A small protein surface that mixes greasy and charged groups poses an awkward problem: a binder has to cover the hydrocarbon without stranding a charge away from water. The site here, on Fe2+ transport system protein A from Bacillota, is such a surface, a short helical stretch flanked by loops. The binder is a nanobody of 114 residues.

Target sequence: MNKSSQIISSCDMTRRQEGVVAELATDNGSILRKLMSMGILPGTRIKLIQKFPSYVFQVGYTQVAVDREIASVISVNV

Starting nanobody: QVQLQESGGGLVQAGGSLRLSCAASGSTSGITTMGWYRQAPGKQREFVAISVEGDTFYAGSVKGRFTISRDNAKNTVYLQMNSLEPEDTAVYYCNVRTRRGLYWGQGTQVTVSA

Folding the sequences together gives this model.
Amino acid sequence: MNKSSQIISSCDMTRRQEGVVAELATDNGSILRKLMSMGILPGTRIKLIQKFPSYVFQVGYTQVAVDREIASVISVNV
Amino acid sequence: QVQLQESGGGLVQAGGSLRLSCAASGSTSGITTMGWYRQAPGKQREFVAISVEGDTFYAGSVKGRFTISRDNAKNTVYLQMNSLEPEDTAVYYCNVRTRRGLYWGQGTQVTVSA
Repeated sequence: MNKSSQIISSCDMTRRQEGVVAELATDNGSILRKLMSMGILPGTRIKLIQKFPSYVFQVGYTQVAVDREIASVISVNV
Repeated sequence: QVQLQESGGGLVQAGGSLRLSCAASGSTSGITTMGWYRQAPGKQREFVAISVEGDTFYAGSVKGRFTISRDNAKNTVYLQMNSLEPEDTAVYYCNVRTRRGLYWGQGTQVTVSA
């Protein structure tokens, strides 16, 4: 039996949940460039580490921190 | 509304090169990104390359072999594919992002034979 999957905002992930970035849902080039330079690209696996005081994601071998506004544009297939 | 037309796909032997083009027409003001994805049979569509306001980003599997470039006067994005391998065989899709959303082309087939 196949697992169900769904697309959610990274803000709605739970701690230690993993997912694959589906898209970056913003037309703001500065935000796109920042996220992509941090290694957050469509197809990248990310894991939520914490939500407070900021969102921290594991991306490969690094951890990256962003505020809620930026996290909210990351759509994730979980 | 944005319409996208890919071209440049075809059959090539391993080690060869192809250049893909994708022209955007319609309401093209405000395009922030232009990029390429690909989908092989039986696999999910995967990211290949993207141009974000002059900066470029690549999937690890194509970095160093593929080059994305953009001609803003023609609203056209290119993908130069060098050192092609059979695993690069896929339908290649361009996409663009505007304030109104994300638009996709119909795709162009690239087949790399051993």

Every structure and every effect on binding here is a prediction model's best guess, and none is measured. Residues are numbered sequentially along each chain, not by an antibody scheme.

At the start, the nanobody's CDR2 lies against the target's helix, while its framework residues Tyr37 and Phe47 meet the loop around target Pro42. CDR1 and CDR3 reach toward target Asp27, and CDR3 also reaches target Glu23. Each candidate adds one or more swaps to the best design so far and is judged against it.

R99I appears detrimental to predicted binding. Binder Arg99, in CDR3, rests against target Asp27, whereas isoleucine only grazes it. In CDR2, Glu53 gains contact with target Gly29, but Val52 loses target Leu32 and Phe57 loses target Arg33. The cost may come from removing a positive charge near an acid, or from this wider rearrangement. The swap is dropped.

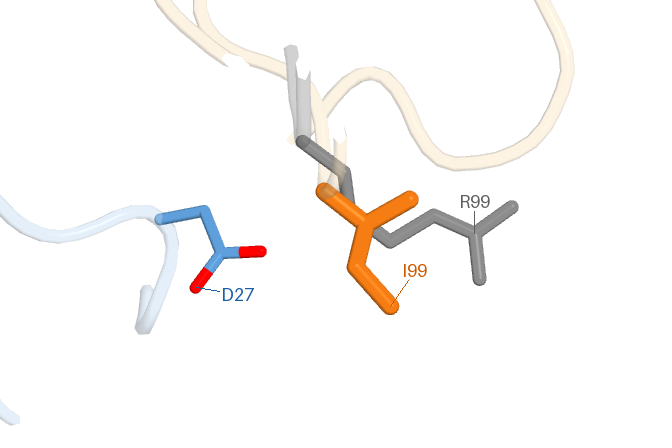
R99I beside target Asp27, with the old side chain in gray, the new one in orange and the target's residues in blue. In every panel, a dashed line is a polar contact in that particular model; the text follows the consensus of the predictions, so the two can differ.

Note on E53R: it weakens predicted affinity for the target. Binder Glu53, in CDR2, forms a salt bridge with Arg33 on the target's helix. With arginine there, the model cannot place the nanobody reliably. A likely reason is that an attractive pair of charges becomes a repulsive one. Glu53 stays.

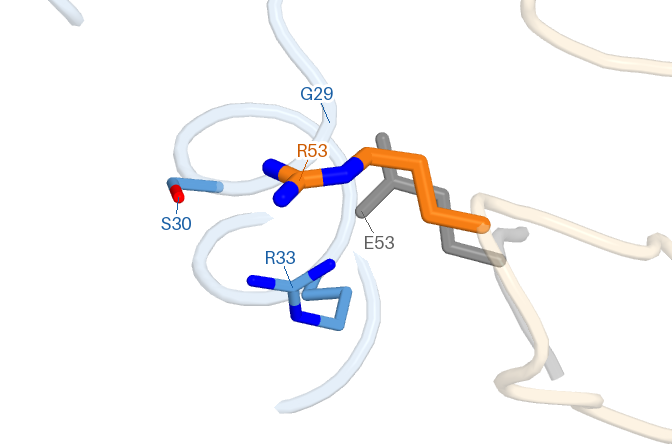
E53R with target Gly29, Ser30 and Arg33.

The next candidate combines E53Y and R97Y, and it appears to impair modeled binding severely. Binder Glu53 pairs with target Arg33, and binder Arg97, in CDR3, pairs with target Glu23. Neutral tyrosines can make neither salt bridge, and no dependable complex emerges. The damage cannot be divided between the two swaps, and neither is kept.

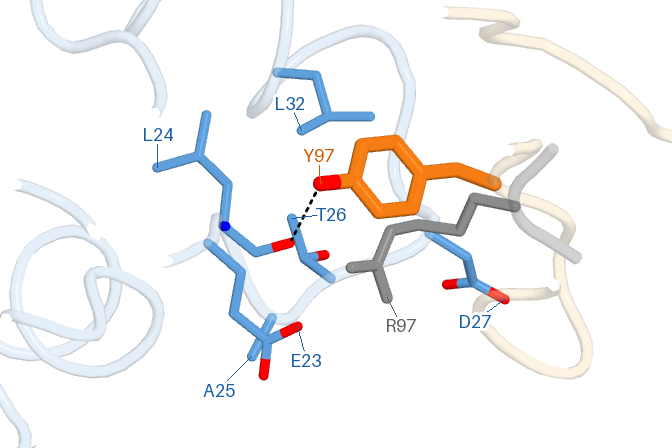
R97Y with the target's Glu23 to Asp27 stretch and Leu32.

D55A with R97Y appears strongly detrimental to predicted binding. Binder Asp55, in CDR2, lies against target Arg33 and forms its own salt bridge with it. Alanine has neither the charge nor the reach for that, and Arg97 is again replaced. The docking becomes uncertain, plausibly because charge pairing is removed at two separate parts of the site. The starting sequence remains the best design so far.

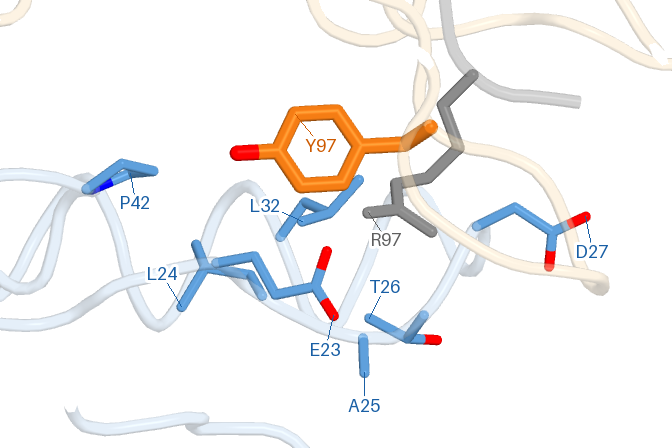
R97Y with target Glu23 to Asp27, Leu32 and Pro42.

Note on T32V: it improves predicted affinity for the target. Binder Thr32, in CDR1, sits against target Asp27, and valine does the same. The two side chains are nearly identical in shape, with a methyl replacing a hydroxyl. Elsewhere, binder Glu53 picks up target Gly29, and binder Phe57 trades target Arg33 for Ser37. The local contact does not explain the gain, though a small change in how the nanobody sits might. This becomes the best design so far. In its model, binder Arg97 hydrogen bonds to the backbone of target Leu24 and leans on Asp27.

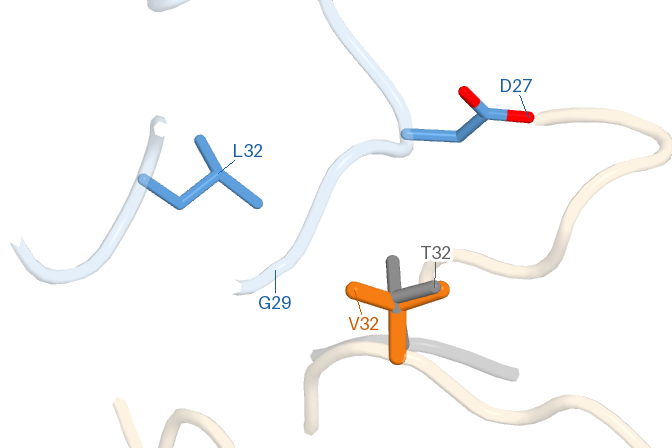
T32V with target Asp27, Gly29 and Leu32.

What is modeled next is R99N, and it appears to leave binding essentially unaffected. In the Val32 background, binder Arg99 only brushes target Asp27, and asparagine is just as marginal. A positive charge therefore seems dispensable here, at least in this arrangement. With no clear gain, the swap is not adopted.

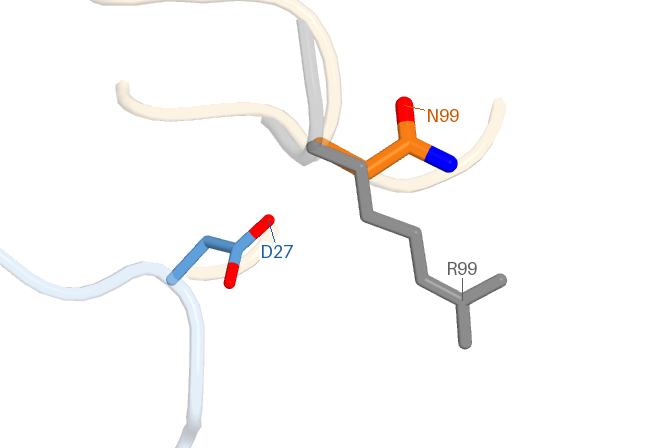
R99N beside target Asp27.

F57P with R97Y appears highly detrimental to predicted binding. Binder Phe57, in CDR2, spreads its ring over target Met36, Ser37 and Leu41. Proline offers much less surface and constrains the backbone, while tyrosine at 97 is unlikely to reproduce arginine's hydrogen bond to the target's Leu24 backbone. The model settles on no trustworthy arrangement. Either swap could be responsible, and both are discarded.

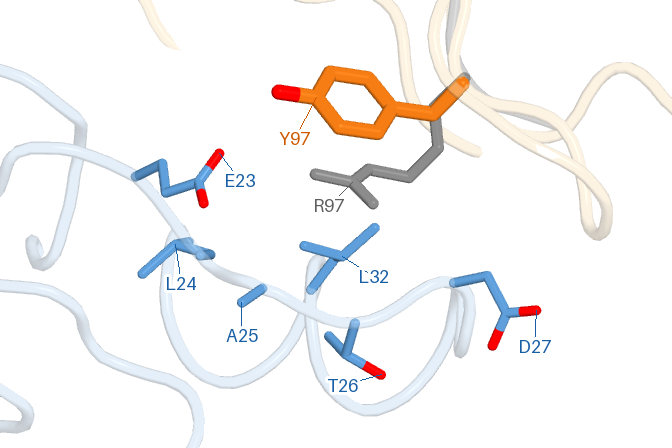
R97Y with target Glu23 to Asp27 and Leu32, the variant overlaid on the earlier design's pose.

Note on F57N with Y58F: the pair sharply weakens predicted affinity. Asparagine puts a small polar amide where binder Phe57 covers a largely nonpolar patch of the target. Its CDR2 neighbor Tyr58 hardly reaches target Leu41 and loses only a hydroxyl. The candidate has no reliable placement and is set aside. Losing the ring at 57 is the likelier cause, although this pair does not isolate it.

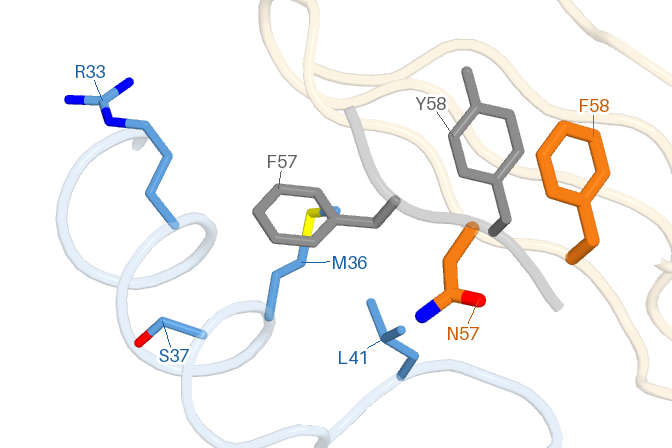
F57N and Y58F with target Arg33, Met36, Ser37 and Leu41.

Modeled here are Y58F, R97S and L102T, which together appear to impair binding. Phenylalanine at binder position 58 skims target Leu41 just as tyrosine does. In CDR3, Ser97 keeps no lasting contact, giving up arginine's hold on the target's Leu24 backbone and Asp27, and Thr102 loses leucine's faint contact with target Glu23. The shortened side chain at 97 is the most visible loss and the natural suspect. None of these is carried forward.

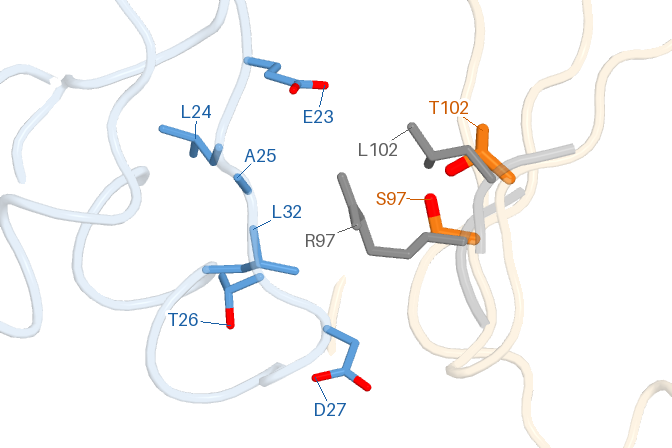
R97S and L102T with target Glu23 to Asp27 and Leu32.

I50Y with V52Y appears very detrimental to predicted binding. Both positions are in CDR2 and face the target's helix: Ile50 touches Met36, and Val52 fits against Gly29, Arg33 and Met36. With two tyrosines, the model finds no convincing fit. Glycine lets a partner approach the helix closely, so there is probably too little room for this much added bulk. The Val32 design stands.

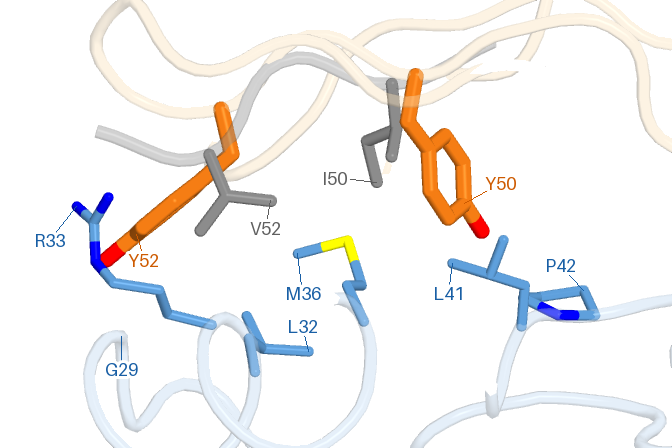
V52Y and I50Y with target Gly29, Leu32, Arg33, Met36, Leu41 and Pro42.

Note on R97I: it greatly weakens predicted affinity. This swap isolates binder Arg97, and without it the nanobody's position becomes uncertain. Isoleucine's side chain cannot hydrogen bond to the target's Leu24 backbone and brings no positive charge to the neighborhood of Asp27. Together with the tyrosine and serine candidates, this suggests that the position needs a long, positively charged hydrogen bond donor. Arg97 is retained.

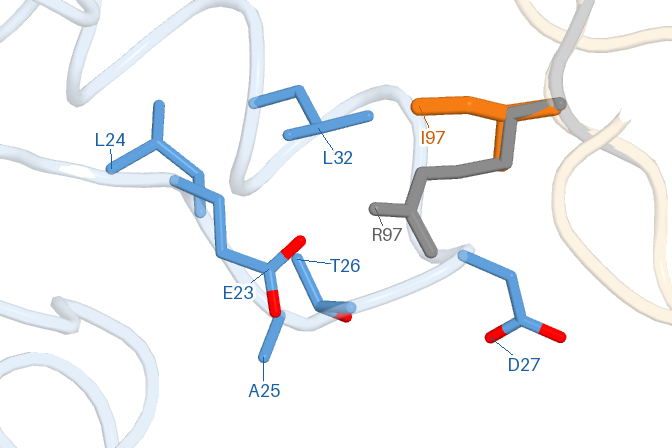
R97I with target Glu23 to Asp27 and Leu32, the variant superimposed on the earlier design's pose.

The model next takes T33Y, V52A and R99L, which appear to impair binding badly. Binder Thr33, in CDR1, only just reaches target Leu32, and Arg99 is similarly peripheral at target Asp27, whereas Val52 sits snugly on the helix. No credible complex is obtained. Alanine may leave a gap at 52, or tyrosine may crowd the interface at 33, but the effects cannot be separated. The candidate is dropped.

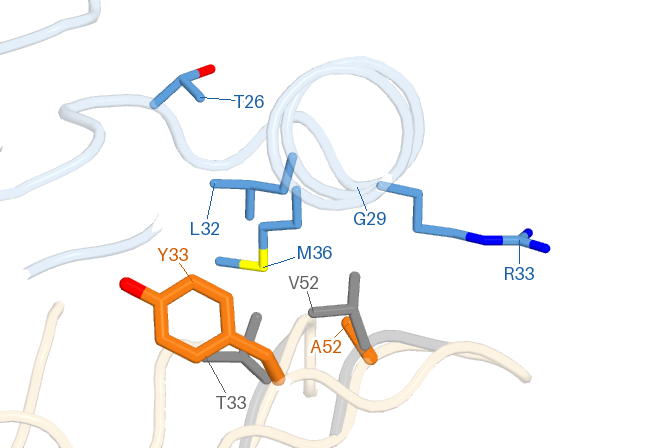
V52A and T33Y with target Thr26, Gly29, Leu32, Arg33 and Met36, the variant laid over the earlier design's pose.

The combination of V52S, D55N and Y58F appears strongly detrimental to predicted binding. Serine makes binder position 52 smaller and polar where it faces target Gly29 and Met36. Asparagine keeps the shape of binder Asp55 but lacks the charge for a salt bridge to target Arg33, while position 58 has little contact to lose. The docking is again unreliable, perhaps because packing and charge pairing on the helix suffer together. Nothing is kept.

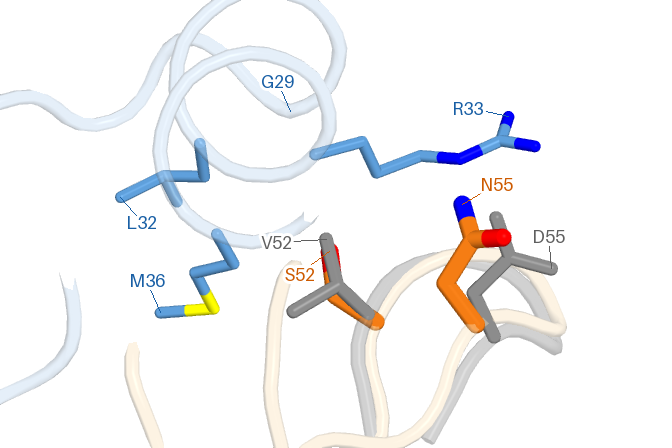
V52S and D55N with target Gly29, Leu32, Arg33 and Met36, the variant overlaid on the earlier design's pose.

Note on I50L, D55W and F57Y: together they weaken predicted affinity by a wide margin. Leucine changes the branching of the binder side chain against target Met36, tryptophan replaces an acidic partner of target Arg33, and tyrosine adds a hydroxyl to the ring over target Met36, Ser37 and Leu41. The model gives no secure placement. D55W is the most drastic change chemically, but the others are not cleared, and all are discarded.

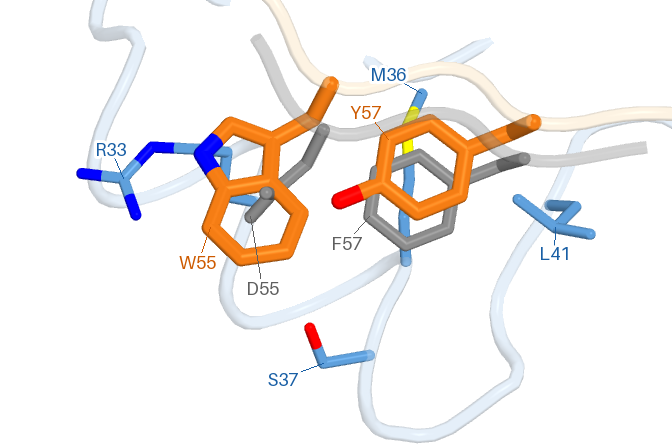
F57Y and D55W with target Arg33, Met36, Ser37 and Leu41.

What is modeled in this case is I50V with D55E, and the pair appears to enhance binding. Binder Val50, one carbon smaller than isoleucine, still meets target Met36. Binder Glu55 keeps the salt bridge to target Arg33 and now also lies against that residue. Nearby, binder Glu53 settles onto target Ser30 and hydrogen bonds to its side chain and backbone, while binder Val52 loses target Met36. A longer acid and a smaller hydrophobe may let CDR2 seat better on the helix, though neither can be credited alone. Both join Val32 in the best design so far.

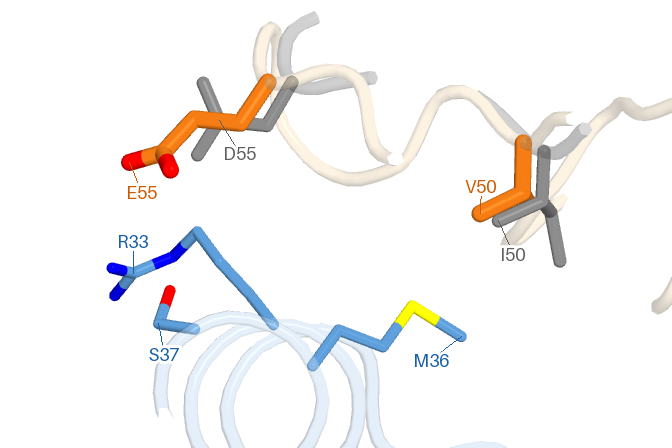
D55E and I50V with target Arg33, Met36 and Ser37.

The set of Y58F, T98V and R99I appears beneficial to predicted binding. The swapped binder residues keep much the same contacts: Phe58 grazes target Leu41, Val98 grazes target Asp27, and Ile99 rests on Asp27 as arginine does in this background. The gains are among their CDR3 neighbors, with Arg97 now pressing on target Asp27 and the backbone of Arg100 hydrogen bonding to it. The swaps may favor a loop shape that fits this acid better. R99I is unfavorable alone in the starting design, so either its effect depends on context or its companions outweigh it. All three are carried forward.

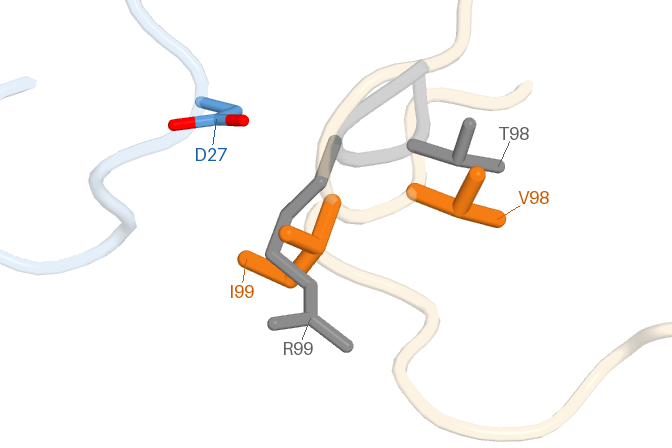
R99I and T98V beside target Asp27.

This candidate is the overall best, carrying T32V, I50V, D55E, Y58F, T98V and R99I. Its interface is modeled with confidence, and its predicted binding is far better than that of the starting nanobody.

Final nanobody: QVQLQESGGGLVQAGGSLRLSCAASGSTSGIVTMGWYRQAPGKQREFVAVSVEGETFFAGSVKGRFTISRDNAKNTVYLQMNSLEPEDTAVYYCNVRVIRGLYWGQGTQVTVSA

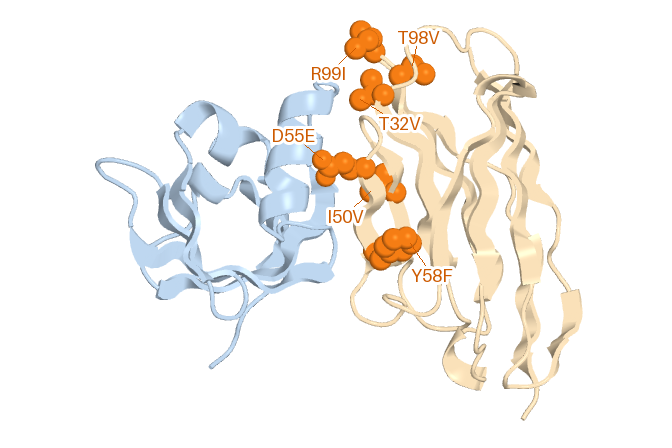
The whole final complex, with the target in pale blue, the binder in pale orange and the side chains that differ from the start as orange spheres.

For this target, the predictions favor acids at binder positions 53 and 55, both paired with target Arg33, with Glu53 also hydrogen bonding to target Ser30. They favor compact hydrophobes at 50 and 52 against the helix at target Met36 and Gly29, and phenylalanine at 57 across target Arg33, Met36, Ser37 and Leu41. Binder Phe47 covers target Leu41 and Pro42, though it is never varied. On the other flank they favor arginine at 97, which in the final model hydrogen bonds to the backbone of target Leu24 and Thr26 and lies against Asp27. Valine is preferred to threonine at binder position 32, and positions 58, 98 and 99 can accept nonpolar side chains, at least in combination.

The clearest things to avoid, by these predictions, are a positive charge at 53 and the loss of Arg97. On the weaker evidence of combined swaps, they also disfavor neutralizing 55, putting bulky rings at 50 and 52, shrinking 52, and giving up the ring at 57.